# Minibinder substitutions at a cupin protein interface

The target is the (S)-ureidoglycine aminohydrolase cupin domain-containing protein from Methylobacterium.

Target sequence: MALIKQLITSAGPVLAYMGVVPVLRMVPFLRREPPALLDGPLQQTVDFPAAQPPADTYLPAFSTILSGNPAQTATYLYRSADGQFAAGIWTCRIGKFRIDFDRDEFIQILEGVVIVTDAEGGSRTYRAGDAFVTPKGFSGTWDVIEPIKKHFTWYGAAEEGVCSAF

Starting minibinder sequence: MDAELFERAVAIGQKDRISLDDVVVYAMLRRELRRLPPEEQAEIMREILRRGGMGNKTPQEFADQLDALERDYPAEKARADAL

Predicted starting complex, target first:
Amino acid sequence: MALIKQLITSAGPVLAYMGVVPVLRMVPFLRREPPALLDGPLQQTVDFPAAQPPADTYLPAFSTILSGNPAQTATYLYRSADGQFAAGIWTCRIGKFRIDFDRDEFIQILEGVVIVTDAEGGSRTYRAGDAFVTPKGFSGTWDVIEPIKKHFTWYGAAEEGVCSAF
Amino acid sequence: MDAELFERAVAIGQKDRISLDDVVVYAMLRRELRRLPPEEQAEIMREILRRGGMGNKTPQEFADQLDALERDYPAEKARADAL
């Protein structure tokens, strides 16, 4: 008791993080890895494999999770040398979470069902075979009803200090 | 409660992504919290939530989410129990 209370009270001020930020967190993948994709031979097509390569599982920021366990994986298959374009595979288990997009992103749903609700409360349900775009600045919730697999591409300059959830 | 465990739990709340190793830490946290009276549990969770940028959650919501993680990640729970 006393030791735990002491630890709690020893902390400095907590800065409340409010609103729609942090946003889409793609930058750490780009910043951690040099653009080796363009160091090799002449330009060739890049396949999207039928089976996703092994990928580490993660959860979105705990503060953004509204229900369930939306465990995710992300595989980047291509990144342009300037870091402004990327393409890959993303999966998400059943759960609901807040998400913001700071880049335009094209999304093709291959498996599952998601209800996407925007900041004005407008909702759309997307399922296998559907495609849509989340424009830069989109803020809202994703409610994954059946586990999602999507192909995605996004475009835009990396925002300083911003991390992509994908 | 272990000071390092408390600070690790705060740090996890500030992350943009939660790893499975972080789930092990949360499982260790939940185990330690269960040893305390409910009002002390709520006090500690409230402080973790406040410092960790999770002020939009109540202590009950946090506890429910930690319990769900234990259910959904039995391997990580087992890893936590071994520590």
């Amino acid at each position: 008791m006393a030791l735990i209370k002491q630890l709690i009270t020893s902390a400095g001020p907590v800065l409340a993080y409010m609103g729609v930020v942090p946003v889409l967190r793609m930058v750490p993948f780009l910043r951690r890895e040099p653009p080796a994709l363009l160091d090799g031979p002449l330009q060739q097509t890049v396949d999207f494999p039928a089976a996703q390569p092994p990928a580490d599982t993660y959860l979105p920021a705990f503060s953004t999770i509204l229900s369930g366990n939306p465990a995710q994986t992300a595989t980047y298959l291509y990144r342009s040398a300037d870091g402004q374009f990327a393409a890959g595979i993303w999966t998400c288990r059943i759960g609901k979470f807040r998400i913001d997009f700071d880049r335009d992103e094209f999304i093709q749903i291959l498996e599952g069902v998601v209800i996407v609700t925007d900041a004005e409360g407008g909702s759309r349900t997307y399922r296998a075979g559907d495609a849509f775009v989340t424009p830069k600045g989109f803020s809202g919730t994703w409610d994954v009803i059946e586990p999602i697999k999507k192909h995605f591409t996004w475009y835009g300059a990396a925002e300083e200090g911003v991390c992509s959830a994908f | 409660m272990d000071a390092e465990l408390f600070e690790r739990a705060v740090a996890i709340g500030q992350k943009d992504r939660i790893s499975l190793d972080d789930v092990v830490v949360y499982a260790m946290l939940r185990r330690e919290l269960r040893r305390l009276p409910p009002e002390e549990q709520a006090e500690i969770m409230r402080e973790i939530l406040r410092r960790g940028g999770m002020g939009n959650k109540t202590p009950q919501e946090f506890a429910d989410q930690l319990d769900a993680l234990e259910r959904d990640y039995p391997a990580e729970k087992a890893r936590a129990d071994a520590l």

All structures and effects on binding described here come from computer predictions of the complex, not from measurements.

## Trial 1: Arg17Val

Arg17Val is predicted to impair binding relative to the starting design, which serves as the reference until a variant outperforms it. Binder Arg17 sits in a loop, lies against target Tyr58 and Ala165, and hydrogen-bonds to Tyr58 and the Ala165 backbone. Valine keeps only the packing against Tyr58, probably because it lacks arginine's reach and polar tip. The binder also shifts, and its N-terminal residues leave target Ile4, Leu7 and Ile8.

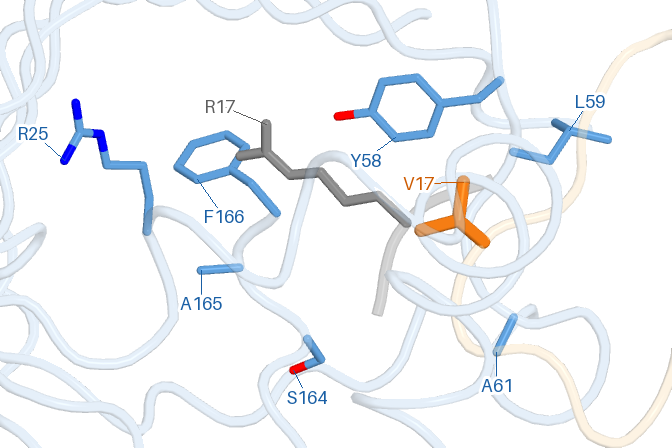
Arg17Val, with the old side chain in gray, the new one in orange, and target residues including Tyr58 and Ala165 in blue. Only one of the repeated predictions is pictured each time, with dashes for its possible hydrogen bonds; the description keeps to bonds found in a majority of the models.

## Trial 2: Lys15Tyr

Lys15Tyr leaves predicted affinity about the same. The binder's loop lysine only grazes target Ala61, whereas tyrosine rests against target Leu30 and Arg32. That arginine also gains contacts with binder Arg17 and a salt bridge to binder Asp22. Losses at target Cys163 and Asn69 may offset these gains, and the reference stays.

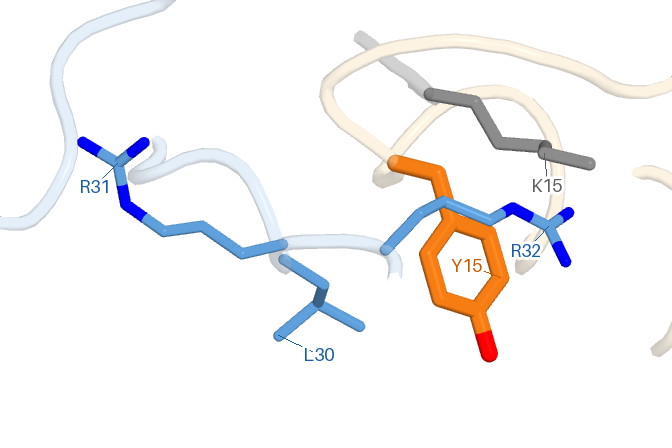
Lys15Tyr beside target Leu30, Arg31 and Arg32.

## Trial 3: Ser19Pro

The predicted effect of Ser19Pro is strongly negative. Binder Ser19 only brushes target Thr57, yet the proline variant cannot be placed reliably on the target. Proline restricts the backbone, so it may distort the loop through which neighboring binder Ile18 hydrogen-bonds to target Leu59.

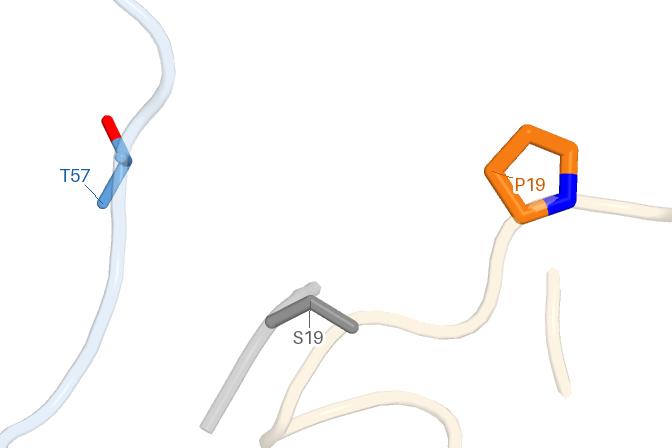
Ser19Pro laid onto the reference pose, near target Thr57.

## Trial 4: Asp16His

Predicted affinity is much lower with Asp16His. In the reference, this binder loop residue forms a backbone-to-backbone hydrogen bond with target Ala61 and touches target Cys163. The variant yields no dependable binding arrangement. Histidine could in principle make the same backbone bond, so the trouble may lie in accommodating its ring.

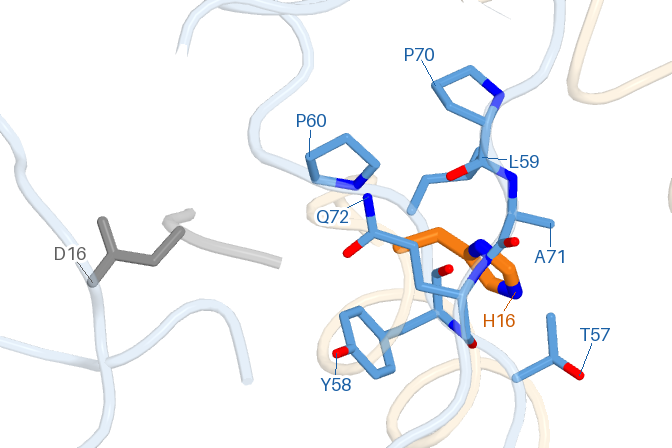
Asp16His overlaid on the reference pose, with target residues including Tyr58, Leu59 and Pro60.

## Trial 5: Arg17Ala/Glu47Asp

Together, Arg17Ala/Glu47Asp are predicted to impair binding. Alanine gives up the binder arginine's hydrogen bonds and only skims the target loop from Tyr58 to Ala61. In the binder's third helix, the shorter Asp47 loses glutamate's contact with target Ile8. The pose shifts and the binder's N-terminal contacts disappear too. The result resembles that of Arg17Val, but either substitution could contribute.

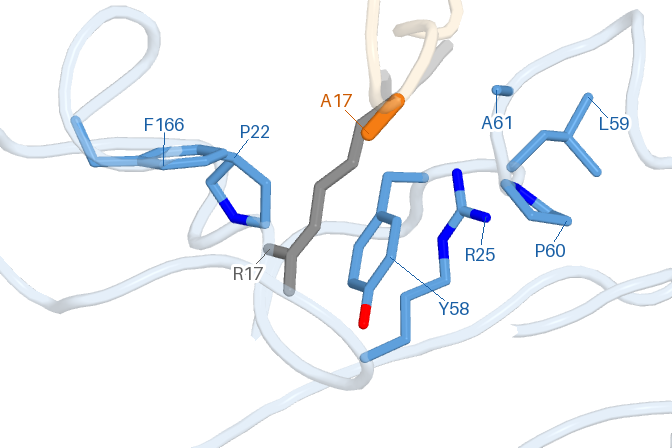
Arg17Ala with target residues including Tyr58, Leu59, Pro60 and Ala61.

## Trial 6: Arg17Lys/Tyr73Ile

Arg17Lys/Tyr73Ile has a large negative predicted effect. Lysine keeps the charge at binder position 17 but lacks arginine's broad hydrogen-bonding group. Isoleucine replaces a binder loop tyrosine that both touches and hydrogen-bonds to target Asn69. The modelled complex is too uncertain to show new contacts, and the loss cannot be assigned to either substitution alone.

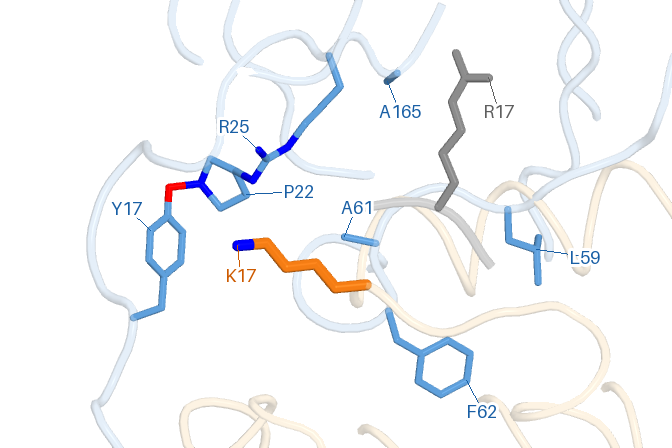
Arg17Lys superimposed on the reference pose, with target residues including Leu59, Ala61 and Ala165.

## Trial 7: Leu66Pro

Leu66Pro is predicted to impair binding severely. Leu66 belongs to the binder's fourth helix and leans on target Phe62, as do several of its neighbors. With proline, no trustworthy pose emerges. Proline cannot donate a helical backbone hydrogen bond, so it likely disturbs this whole binding surface.

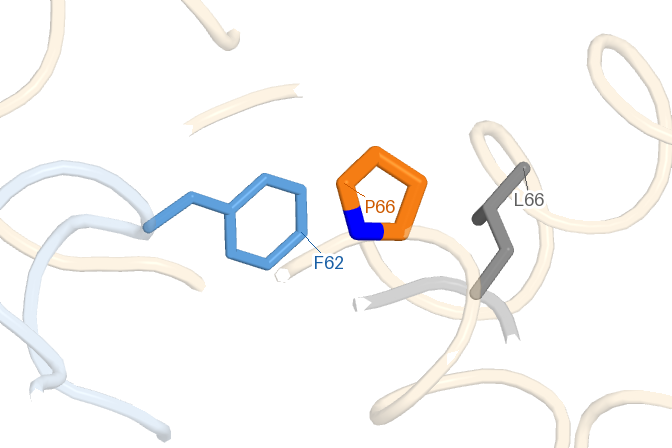
Leu66Pro and target Phe62.

## Trial 8: Asp16Phe

With Asp16Phe, predicted affinity is far lower. The binder's backbone bond to target Ala61 survives, but the contact with target Cys163 goes. The binder also moves, and its Asp72 and Tyr73 lose their hold on target Asn69. As with histidine, a rigid ring appears hard to fit at this loop position.

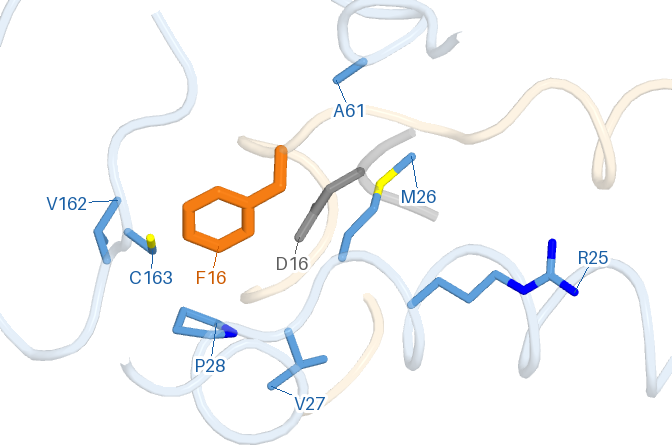
Asp16Phe among target residues including Arg25, Ala61 and Cys163.

## Trial 9: Asp16Leu

Asp16Leu makes little difference to predicted binding and is not carried forward. Like phenylalanine, leucine keeps the backbone bond to target Ala61 and loses target Cys163. Here the shifted pose gives up the binder's N-terminal contacts but adds hydrogen bonds from binder Gln65 and the Ala68 backbone to target Asn69. Aspartate's charge thus seems dispensable, and shape may better explain the histidine and phenylalanine results.

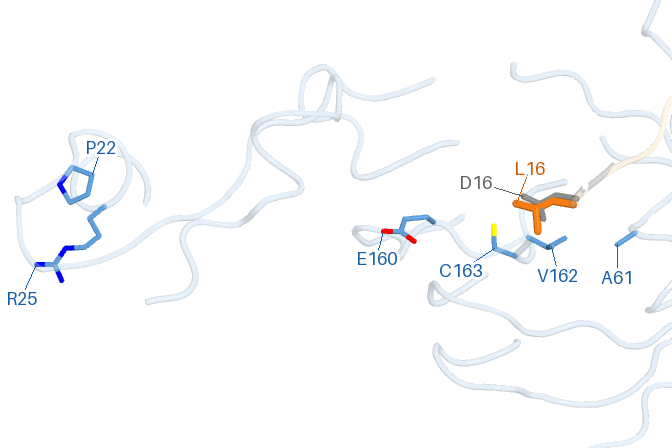
Asp16Leu with target residues including Ala61, Val162 and Cys163.

## Trial 10: Glu43His

The predicted effect of Glu43His is neutral, so the reference stands. Glu43, in the binder's third helix, has only glancing contact with target Lys5 and Ile8, and histidine finds no consistent partner. The binder's N-terminal contacts with target Ile4, Leu7 and Ile8 also vanish, which suggests that this patch contributes little.

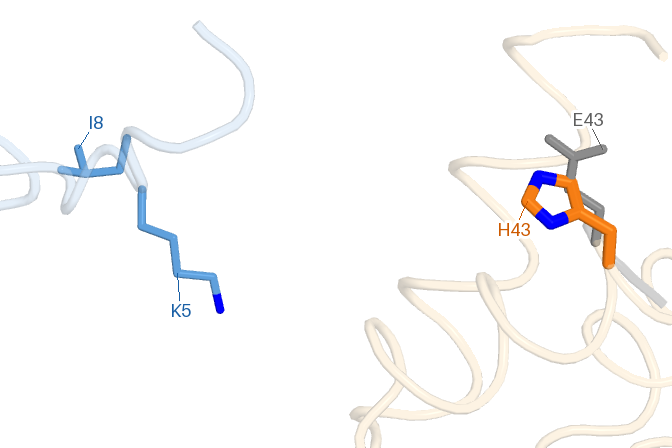
Glu43His near target Lys5 and Ile8.

## Trial 11: Arg17Phe

Arg17Phe lowers predicted affinity. The new ring in the binder loop still meets target Tyr58, but arginine's hydrogen bonds and its contact with target Ala165 are gone. Elsewhere, contacts around target Asn69 and Ala71 rearrange and one with Cys163 is lost. Alongside Arg17Val, this suggests that nonpolar side chains, small or large, cannot stand in for arginine.

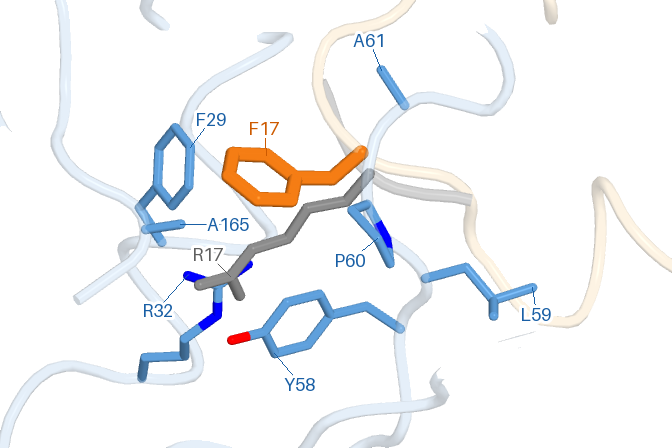
Arg17Phe with target residues including Arg32, Tyr58 and Ala165.

## Trial 12: Gln14Arg/Ala68Met

Gln14Arg/Ala68Met is predicted to improve binding, and the variant becomes the reference. In the binder's fourth helix, Ala68 has no lasting target contact, while the longer, flexible methionine reaches target Gly68 and Asn69. Position 14, in the binder's first helix, makes no stable contact as either glutamine or arginine. The pose shifts and sheds the N-terminal contacts. Methionine offers the more visible explanation, but neither substitution is tested alone.

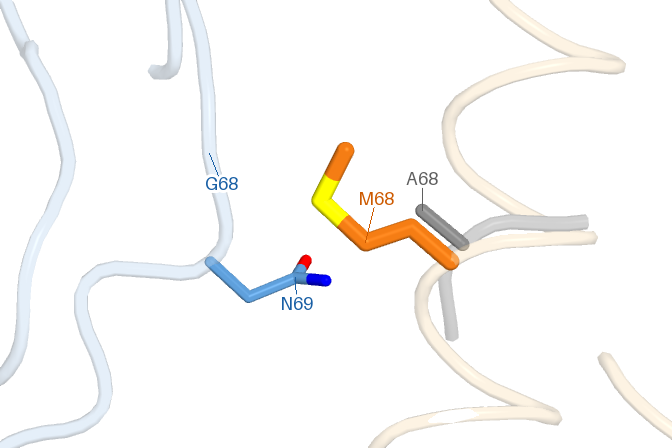
Ala68Met beside target Gly68 and Asn69.

## Trial 13: Tyr73Phe

Predicted affinity is higher with Tyr73Phe, which joins Gln14Arg/Ala68Met in the reference. Binder Tyr73 hydrogen-bonds to target Asn69 in the starting design, but after the previous trial it only grazes target Leu59 and Ala71. Phenylalanine settles against all three. Removing the hydroxyl plausibly lets this loop residue sit closer to the nonpolar leucine and alanine without burying a polar group.

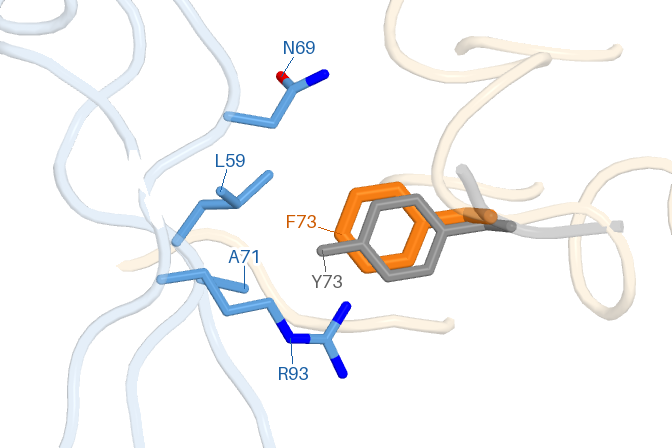
Tyr73Phe with target Leu59, Asn69, Ala71 and Arg93.

## Trial 14: Met54Phe

Met54Phe has a negative predicted effect, so methionine stays. From its binder loop, Met54 touches target Phe62 and Ser63, whereas phenylalanine meets only Phe62. The shifted pose adds contacts for binder Arg17 and Ile18, but breaks hydrogen bonds from binder Asn56 and Lys57 to the target backbone at Ser63 and Phe62. The binder's own Phe62 also parts from target Phe62. A flexible chain may fit here with less disruption than a ring.

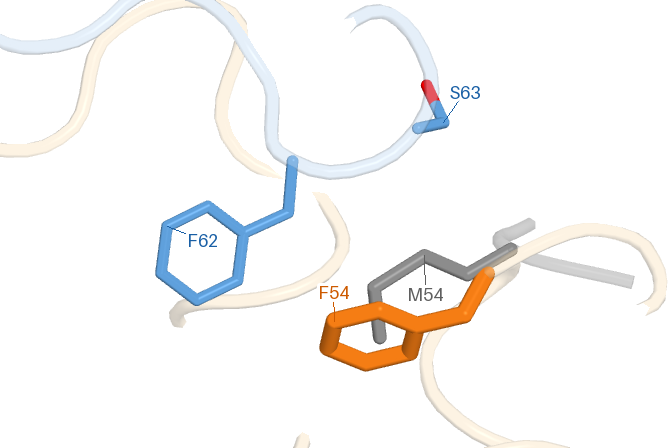
Met54Phe next to target Phe62 and Ser63.

## Trial 15: Gln65Phe

The predicted effect of Gln65Phe is positive, and the substitution is added to the reference. Gln65, in the binder's fourth helix, lies against target Phe62, while phenylalanine spans target Leu59, Phe62 and Ile65. This hydrophobic cluster probably suits an aromatic ring better than a polar amide. Packing around target Phe62 reorganizes as well: binder Ile18 and Leu49 gain contact, binder Tyr26 and Leu66 lose it, and binder Lys57 gives up its hydrogen bond to that residue's backbone.

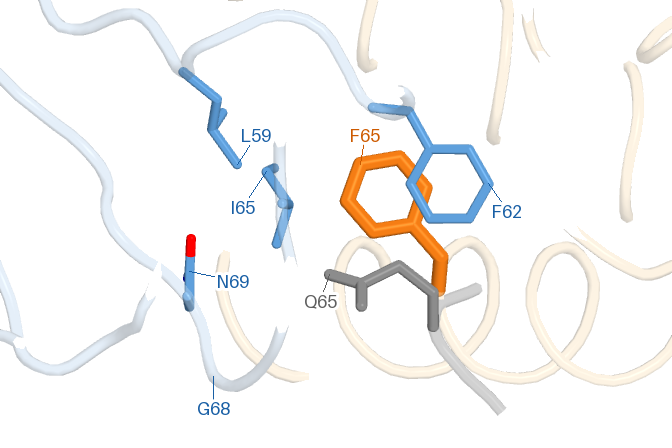
Gln65Phe with target residues including Leu59, Phe62 and Ile65.

## Trial 16: Ile18Val

Predicted binding is essentially unchanged by Ile18Val, and the reference keeps isoleucine. The smaller valine loses packing against target Leu59, Ala61 and Phe62 but preserves the backbone-to-backbone hydrogen bond with Leu59. At this binder loop position, the backbone pairing may matter more than the extra side-chain carbon.

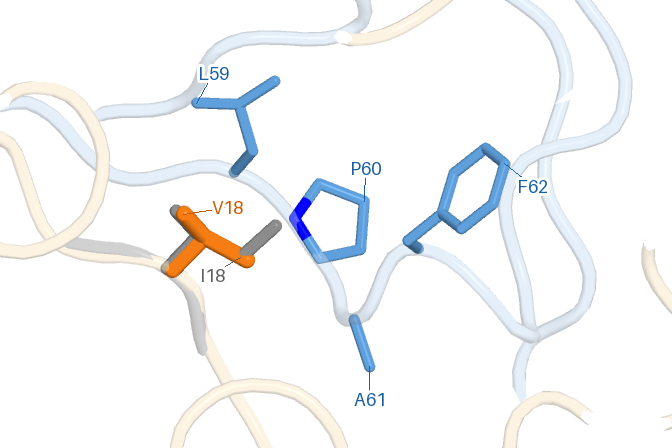
Ile18Val alongside target Leu59, Pro60, Ala61 and Phe62.

## The resulting design: Gln14Arg/Gln65Phe/Ala68Met/Tyr73Phe

The best design overall is the reference set in trial 15. Its predicted binding is far better than that of the starting design, and its interface is modelled with confidence.

Final sequence: MDAELFERAVAIGRKDRISLDDVVVYAMLRRELRRLPPEEQAEIMREILRRGGMGNKTPQEFADFLDMLERDFPAEKARADAL

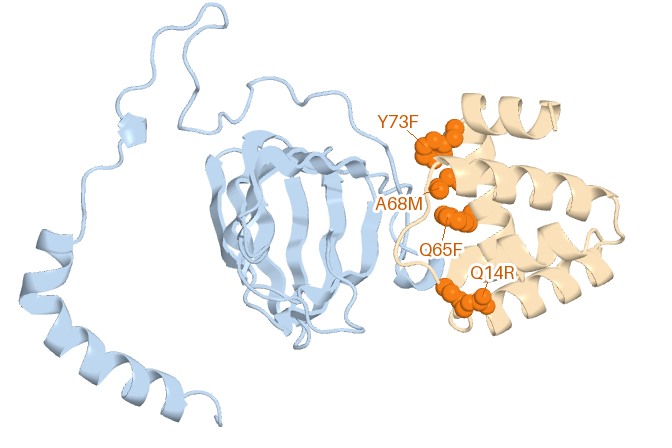
The whole final complex, with the target in pale blue, the binder in pale orange, and side chains that differ from the start as orange spheres.

## What this target wants from a binder

The predictions favor hydrophobic coverage of target Leu59, Phe62 and Ile65. Phenylalanine at binder position 65 reaches all three. Binder Ile18, Leu49, Met54, Lys57 and Phe62 help enclose target Phe62, while binder Leu69 and a phenylalanine at 73 cover target Leu59. Binder Met68 extends the interface to target Asn69, though its predicted benefit is seen only together with Arg14.

Around this core, the favored design keeps its hydrogen bonds. The binder backbone at positions 16 and 18 pairs with target Ala61 and Leu59, with leucine tolerated at 16 and valine at 18. Binder Asn56 and Lys57 bond to the target backbone at Ser63 and Ile65, and binder Asp72 to target Asn69. Arginine is preferred at binder position 17, although in the final model it lies against target Tyr58 and Phe166 without its original hydrogen bonds.

On the binder, the predictions argue against proline at 19 or 66, aromatic rings at 16, nonpolar replacements at 17, and phenylalanine at 54. Contacts with the target's N-terminal Ile4, Leu7 and Ile8 appear dispensable.